# Fitting a nanobody to a phage head closure protein

This site on the phage head closure protein of *Listeria innocua* mixes aromatic and aliphatic side chains with acidic and basic ones. A binder must cover the greasy surface while giving any charge it buries a substitute for water. The structures and binding outcomes here all come from computation, not measurement.

Target sequence: MNKRLTFVEVKSSKDTISGQDILQNEDVFSCWYDEKQKYSDELSREVGTVLEYTKVIIIRQNQKFEIDSAWLVKMNSDLYEIEKINPAVDLDGFLLIYCRKKE

Starting nanobody: QVQLQESGGGSVQAGGSLRLSCVASGSILIIYIMDWYRQAPGKQRELVAGIFLGGSTYYGDFVKGRFTISRDNAKNTVYLQMDSLKPEDTAVYYCAALVELLGGPLGYYWGHGTQVTVSS

Structure prediction before any mutation:
């Protein structure tokens, strides 16, 4: 059961007393995933690009939710930023999510 | 190039069981997700069950605990154990898989299907 992720939206609101922005993480939905392995050819192509050091996640595309690249991904209590979302194949059904661990 | 071959289909009376198998072969590096779909005449194809490489499973709502998907990664094989079969389960069952080929591209490949017929 370690292969479940949760998409998280960071929402801002105003504190009605201070007027300052309050940031809150709100879970959007969860789904199962696999981690795609990167092999030597892929790693070599990614050196020096924004995709270097990213983790690649495969999910089944959820027809009820479009994935927003501004969301975070929570896996095993760690948060990740989304760098890129690609269809895994020409057909709708699976997505590759390139993500980087948030500090 | 990947070939998926289903087996185990046939006719059974309502309340019976069948076990489907699907073997993937070809220039496979890794199979990530393996799926079973079904299609009855005049209906759209629907996902029955899926299983991730890590072992997590998904089932269509109509399954209601009656079917179990499993996989044997050493044999590149996915199974669908179908229990408590109903006439509504009559369909052609298709295996599909998300496969990374040797040399890199991901693809989603389909088998030819196996007929399952459940009679009253």
């Amino acid at each position: 059961m370690n292969k479940r992720l949760t998409f998280v939206e960071v929402k801002s609101s105003k504190d009605t007393i201070s007027g300052q922005d309050i940031l809150q993480n709100e879970d959007v939905f969860s789904c199962w995933y696999d981690e795609k392995q990167k092999y030597s050819d892929e790693l070599s192509r990614e050196v020096g690009t924004v995709l270097e050091y990213t983790k690649v996640i495969i999910i089944r595309q959820n027809q009820k939710f479009e994935i927003d690249s501004a969301w975070l991904v929570k896996m095993n209590s760690d948060l990740y930023e989304i760098e890129k979302i690609n269809p895994a194949v020409d057909l709708d059904g699976f997505l590759l999510i390139y993500c980087r661990k948030k500090e | 190039q990947v070939q998926l071959q289903e087996s185990g289909g046939g006719s059974v009376q309502a309340g019976g069981s069948l076990r489907l198998s699907c073997v993937a072969s070809g220039s496979i590096l890794i199979i990530y997700i393996m799926d079973w779909y079904r299609q009855a005449p005049g209906k759209q194809r629907e996902l029955v069950a899926g299983i991730f490489l890590g072992g997590s499973t998904y089932y269509g709502d109509f399954v209601k605990g009656r079917f179990t998907i499993s996989r044997d990664n050493a044999k590149n094989t996915v199974y669908l154990q179908m229990d408590s079969l109903k006439p509504e389960d009559t369909a052609v069952y298709y295996c599909a898989a998300l496969v990374e080929l040797l040399g890199g591209p991901l693809g989603y490949y389909w088998g030819h299907g196996t007929q399952v017929t459940v009679s009253s």

Numbering is sequential along each chain, with no antibody scheme, and residues belong to the binder unless marked as the target's. Each variant is compared with the baseline, the best design so far, and only improvements carry forward.

## 1. D35Y and L53M

D35 in CDR1 forms a salt bridge with target R60, and the backbone of L53 in CDR2 hydrogen-bonds to target D34. Would binding be better or worse after D35Y and L53M?

Far worse, by prediction, with no reliable bound arrangement. Losing the charge pair is a plausible cause, though the two replacements are not separated.

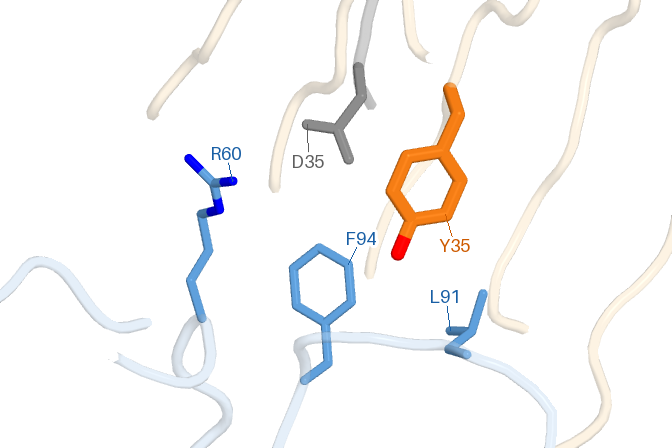
D35Y near target R60, L91 and F94, with the old side chain gray, the new one orange and target residues blue. Only one of the repeated predictions is pictured each time, with dashes for its possible hydrogen bonds; the text follows the consensus of the predictions, so the two can differ.

## 2. L106I

L106 in CDR3 rests against target A88, V89 and L96. True or false: L106I strengthens binding?

False; predicted binding is essentially unchanged. Isoleucine touches target K36 and L96, suggesting that either aliphatic shape serves here.

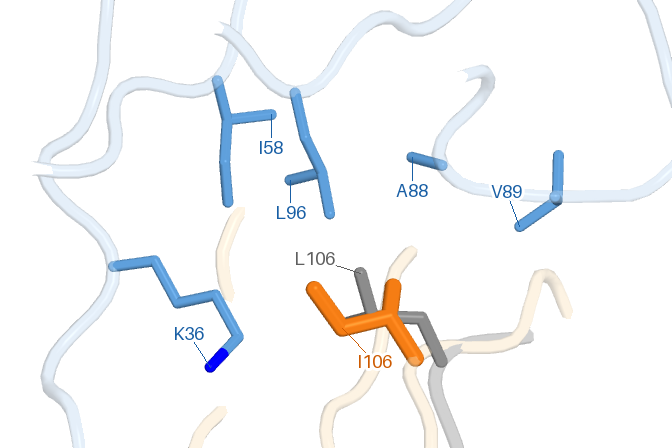
L106I among target K36, A88, V89 and L96.

## 3. F52V and L106I

F52 in CDR2 lies against target W32, Y33 and D34, and L106 against target A88, V89 and L96. Should we expect F52V with L106I to boost binding?

No, expect a steep decline, with no dependable placement on the target. Since L106I alone is neutral, F52V is the likely cause: valine probably cannot fill the ring's space.

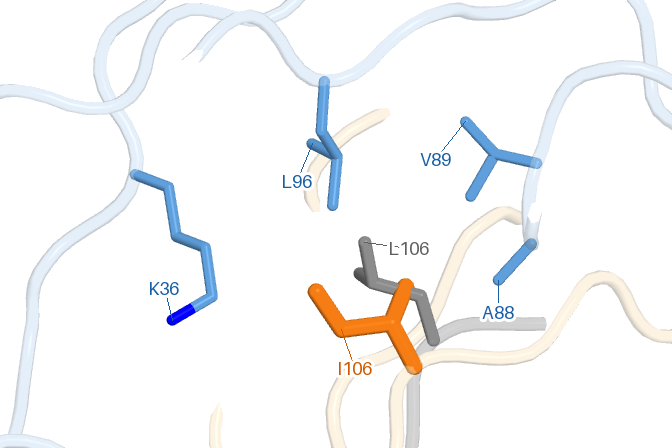
L106I beside target K36, A88, V89 and L96.

## 4. Y32F

Y32 in CDR1 contacts target K36 and I58. Should the Y32F variant bind worse than the baseline?

No, it is predicted to bind about the same. Phenylalanine keeps those contacts and also meets target D34, so the hydroxyl seems dispensable in this baseline.

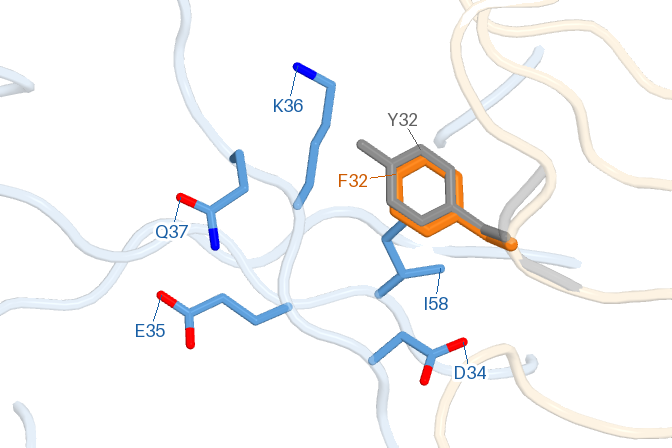
Y32F with target D34, K36, Q37 and I58.

## 5. Y108P

Y108 in CDR3 leans on target F94. Is Y108P predicted to be an improvement?

No, a step backward. Both the proline and W110 touch target L91, which apparently does not make up for the lost aromatic contact. Proline may also constrain the loop.

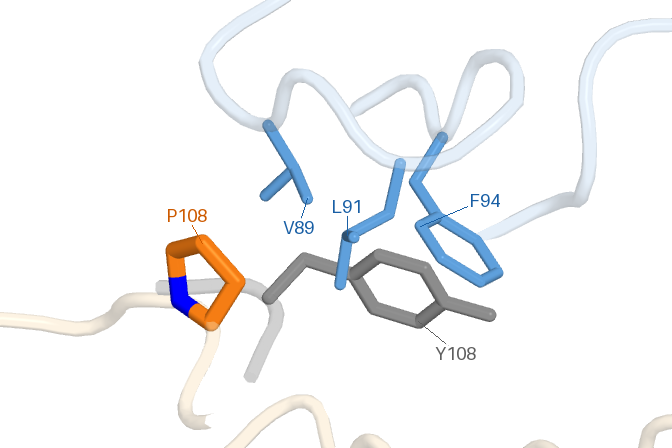
Y108P near target V89, L91 and F94.

## 6. G107L

G107 in CDR3 only grazes target V89. Would the binder do better or worse after G107L?

Worse, according to the prediction. Leucine makes the same faint contact, so the contacts do not explain the decline. The loop may need glycine's flexibility.

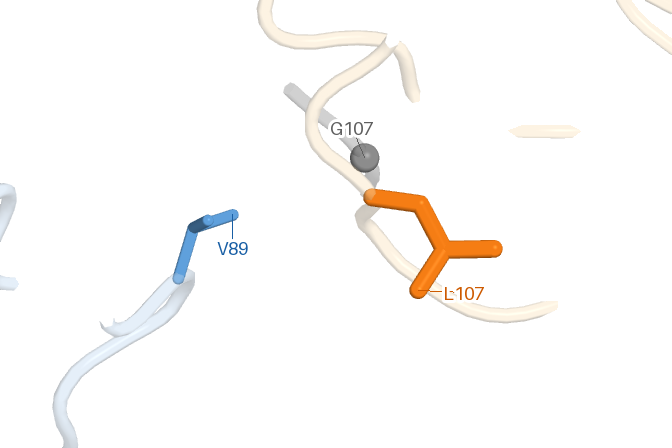
G107L beside target V89.

## 7. F52T and L106D

F52 covers target W32, Y33 and D34, while L106 meets target A88, V89 and L96. True or false: F52T with L106D tightens binding?

False; modelled binding is far weaker, and no convincing complex emerges. Removing the ring and putting a charge beside a greasy patch could both contribute.

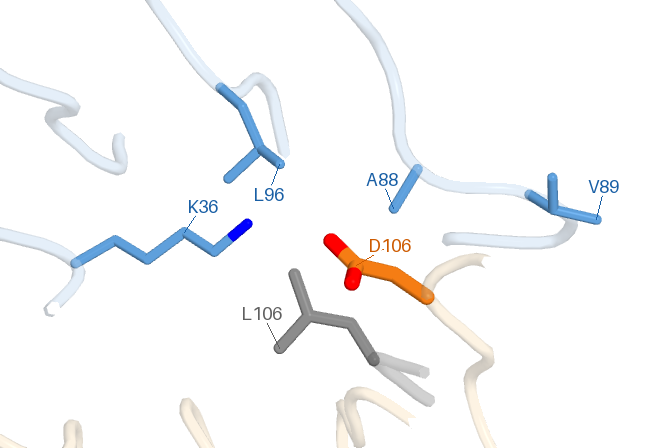
L106D with target K36, A88, V89 and L96.

## 8. T57A and E100Q

T57 in CDR2 brushes target W32. E100 in CDR3 forms a salt bridge with target K36 but sits near the like charge of target E42. Should we expect a boost from T57A with E100Q?

Yes, a boost is predicted, and this variant becomes the baseline. A57 has no steady contact, while Q100 hydrogen-bonds to the backbone of target Q37. I30 now touches target Q37 and S56 hydrogen-bonds to target N2, although G54 loses its backbone bond to target D34. Relief of charge repulsion may outweigh the lost salt bridge, but T57A could also contribute.

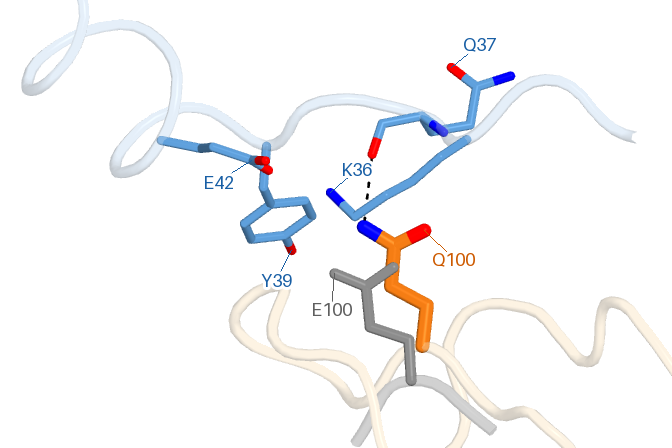
E100Q among target K36, Q37, Y39 and E42.

## 9. S56N and G103A

S56 in CDR2 hydrogen-bonds to target N2 and touches target W32; G103 in CDR3 skims target Y39. Should the S56N and G103A variant bind worse than the baseline?

No, similar binding is expected. N56 keeps only target W32, and A103 has no lasting contact. Q100 trades its bond to target Q37 for contact with target Y39, while G54 regains its bond to target D34, so gains and losses may cancel.

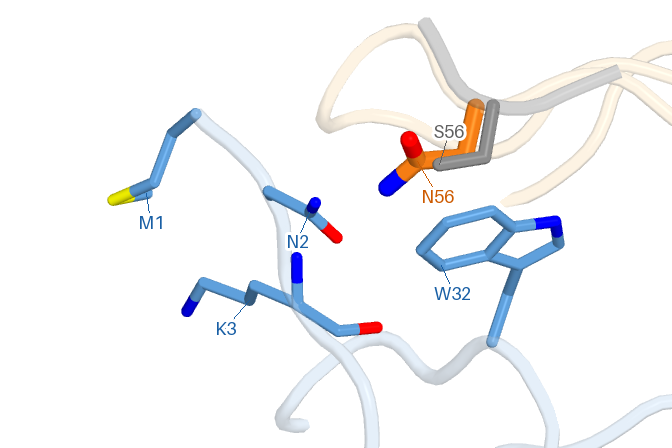
S56N near target M1, N2, K3 and W32.

## 10. Q100E and G103K

Q100 bonds to the backbone of target Q37, and G103 lightly touches target Y39. Is Q100E with G103K predicted to improve on the baseline?

No, it falls behind. E100 recovers the salt bridge with target K36 and meets target Y39, but K103 finds no steady partner and I30 leaves target Q37. This fits a preference for a neutral residue at position 100, though the lysine may share the blame.

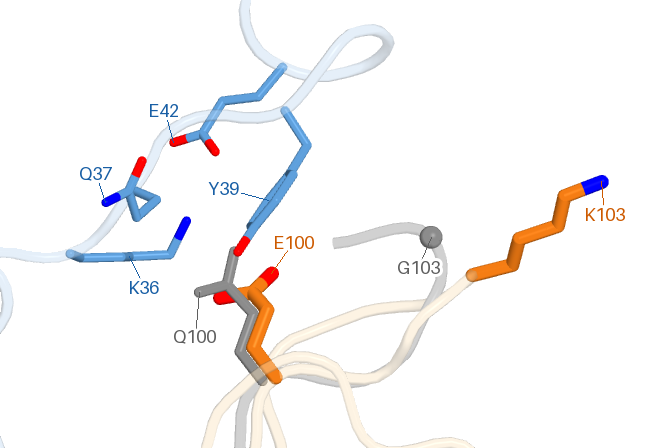
Q100E and G103K with target K36, Q37, Y39 and E42.

## 11. Y32K and G103K

Y32 now contacts target D34, K36 and I58 and bonds to the backbone of target Q37; G103 grazes target Y39. Would binding be better or worse after Y32K and G103K?

Worse, as computed. K32 forms a salt bridge with target D34 and bonds to the backbone of target E35, while K103 stays marginal. F52 and L53 lose their hold on target D34, suggesting that the new charge pair comes at the expense of both ring packing and neighboring contacts.

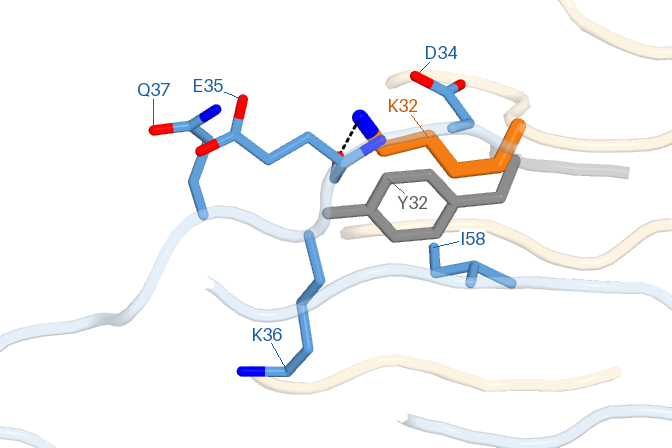
Y32K among target D34, E35, K36, Q37 and I58.

## 12. Y108E

Y108 sits against target F94. True or false: Y108E strengthens binding?

False; predicted binding weakens. Glutamate touches target L91 and F94 and bonds to the backbone of target D92. Other packing appears nearby, but I30 and Q100 lose their links to target Q37. Together with Y108P, this suggests that the hydrophobic patch prefers a ring.

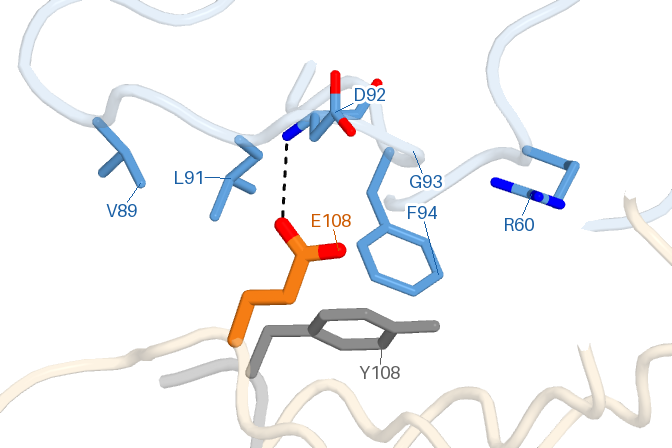
Y108E near target L91, D92 and F94.

## 13. S56A and L106P

S56 engages target N2 and W32, and in this baseline L106 touches target K36 and L96. Should we expect S56A with L106P to help binding?

No, expect a decline. A56 retains only target W32, and P106 only target K36. The lost hydrogen bond, the lost contact with target L96 or a stiffer loop could each be responsible.

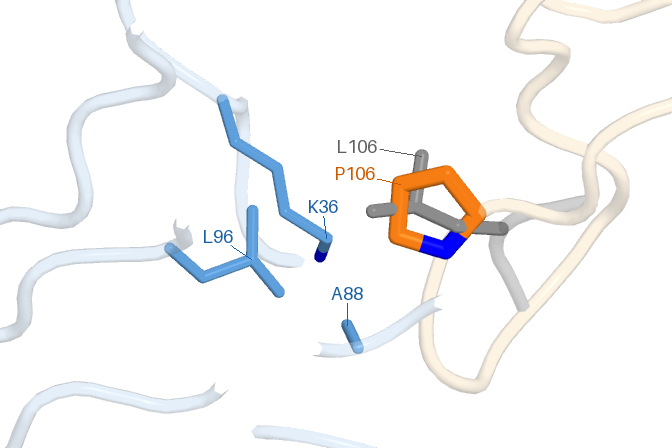
L106P beside target K36, A88 and L96.

## 14. G54N and L98N

G54 in CDR2 skims target M1, N2 and D34, while L98 in CDR3 nestles against target I58 and F94. Should the G54N and L98N variant bind worse than the baseline?

Yes, far worse by prediction. N54 hydrogen-bonds to target Y33 and D34, but L53 loses its bond to target D34, and N98 keeps only target F94. Burying an amide on hydrophobic surface may be costly, as may giving up glycine.

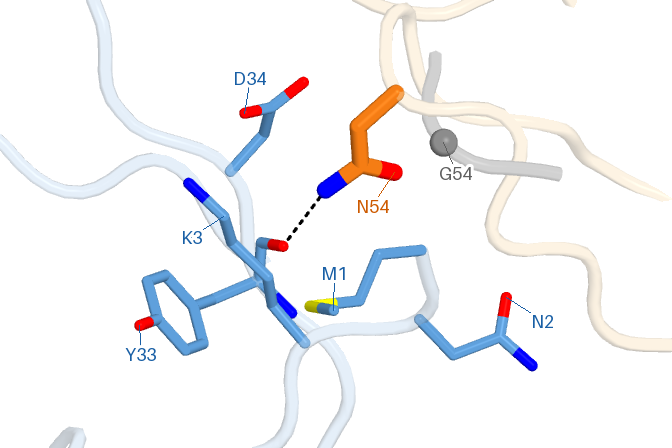
G54N with target M1, N2, Y33 and D34.

## 15. S56G and Y58H

S56 bonds to target N2 and touches target W32, and Y58 in CDR2 hydrogen-bonds to and lies against target R60. Is S56G with Y58H predicted to be an improvement?

Yes, and both replacements join the baseline. G56 and H58 hardly touch those partners, but the A57 backbone now hydrogen-bonds to target W32, and Q100 meets target Y39. Smaller residues may let the CDR2 backbone settle closer, though neither replacement is tested alone.

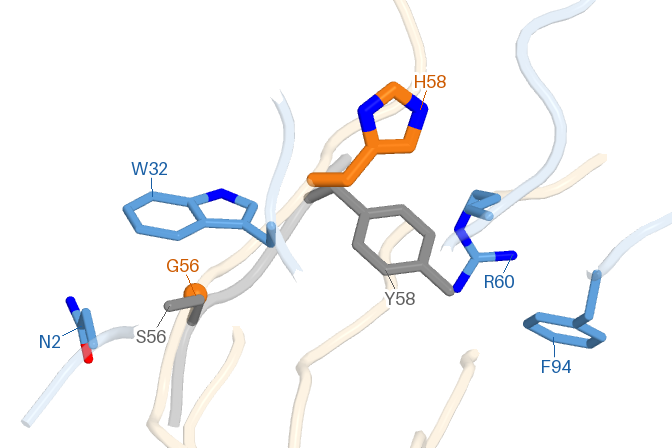
S56G and Y58H near target N2, W32, R60 and F94.

## 16. L53R

L53 bonds to target D34 through its backbone. Would binding be better or worse after L53R?

Better, the prediction says, and L53R is carried forward. Arginine lies against target D34 and forms a salt bridge with it, an attraction that apparently outweighs the nearby positive charge of target K3.

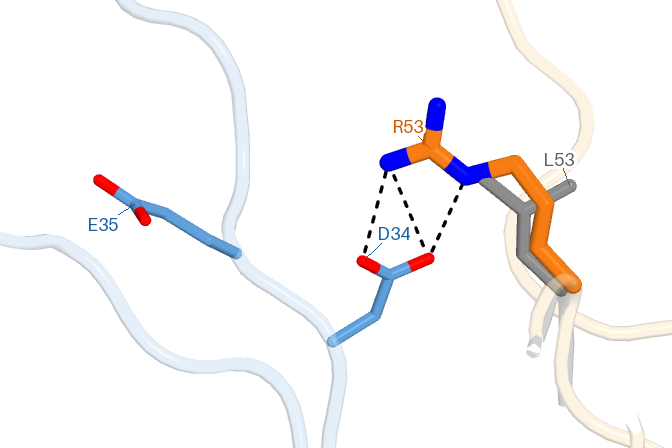
L53R beside target D34 and E35.

## 17. Y32F and D35N

Y32 touches target D34, K36 and I58 and bonds to the backbone of target Q37; D35 pairs with target R60. True or false: Y32F with D35N strengthens binding?

False; computed binding is weaker. F32 keeps the packing without the hydrogen bond, and N35 offers target R60 only a hydrogen bond. L47 loses target R60, and A57 its bond to target W32. The earlier tolerance of Y32F points toward D35N, although the hydroxyl may matter more in this baseline.

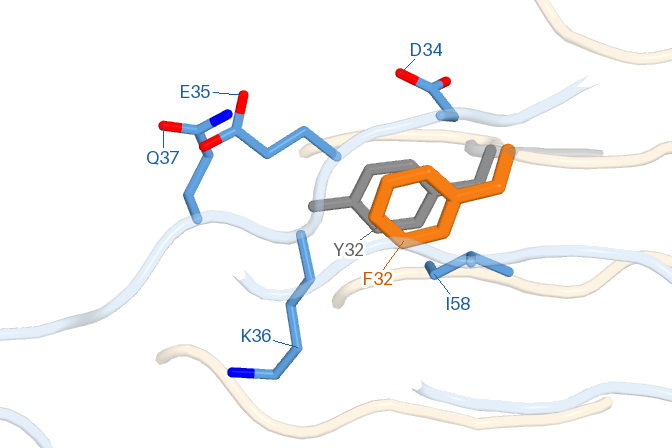
Y32F among target D34, K36, Q37 and I58.

## 18. D35E and G56Y

D35 pairs with target R60, and the G56 backbone now bonds to target N2. Should we expect a boost from D35E with G56Y?

No, expect weaker binding. E35 keeps the salt bridge and Y37 gains a bond to target R60, but L47 loses contact there. Y56 touches target N2, K3 and W32 and bonds to the backbone of target M1. Extra bulk at either position may disturb a close fit.

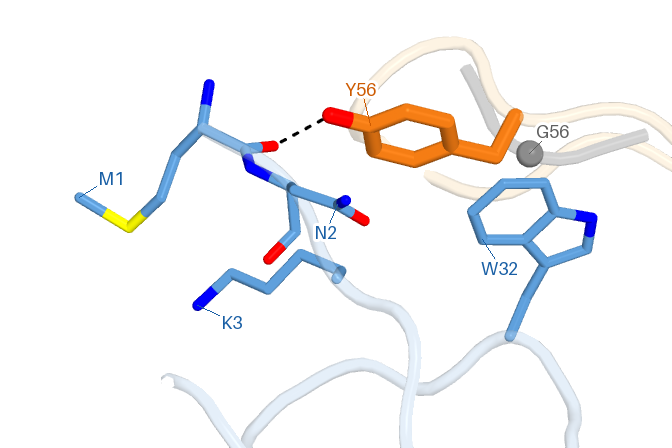
G56Y with target M1, N2, K3 and W32.

## What this target wants

The best design carries L53R, S56G, T57A, Y58H and E100Q, and is predicted to bind far better than the start.

Final sequence: QVQLQESGGGSVQAGGSLRLSCVASGSILIIYIMDWYRQAPGKQRELVAGIFRGGGAHYGDFVKGRFTISRDNAKNTVYLQMDSLKPEDTAVYYCAALVQLLGGPLGYYWGHGTQVTVSS

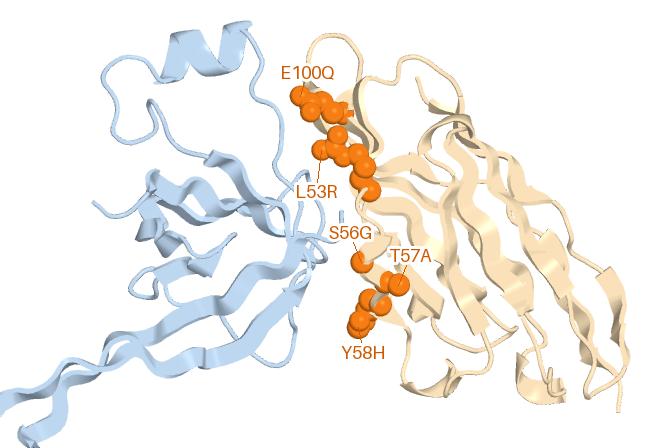
The final complex, with the target pale blue, the binder pale orange and side chains that differ from the start as orange spheres.

The predictions favor a hydrophobic core with aromatic rings: F52 against target W32 and Y33, Y32 against target K36 and I58, and Y108 against target L91 and F94. Aliphatic side chains complete it, with I33 and L98 on target F94 and leucine or isoleucine at 106 on target L96.

Around that core, they favor aspartate at 35 for target R60, arginine at 53 for target D34, and neutral glutamine at 100 for the backbone of target Q37. Small residues at 56 and 57, alongside H58, go with backbone hydrogen bonds to target N2 and W32.

They disfavor removing the core rings or putting leucine at 107. On the less certain evidence of paired replacements, they also disfavor polar residues at 98 or 106, proline at 106, lysine at 103, and changes to D35. A new hydrogen bond or salt bridge does not assure better predicted binding when existing packing is lost.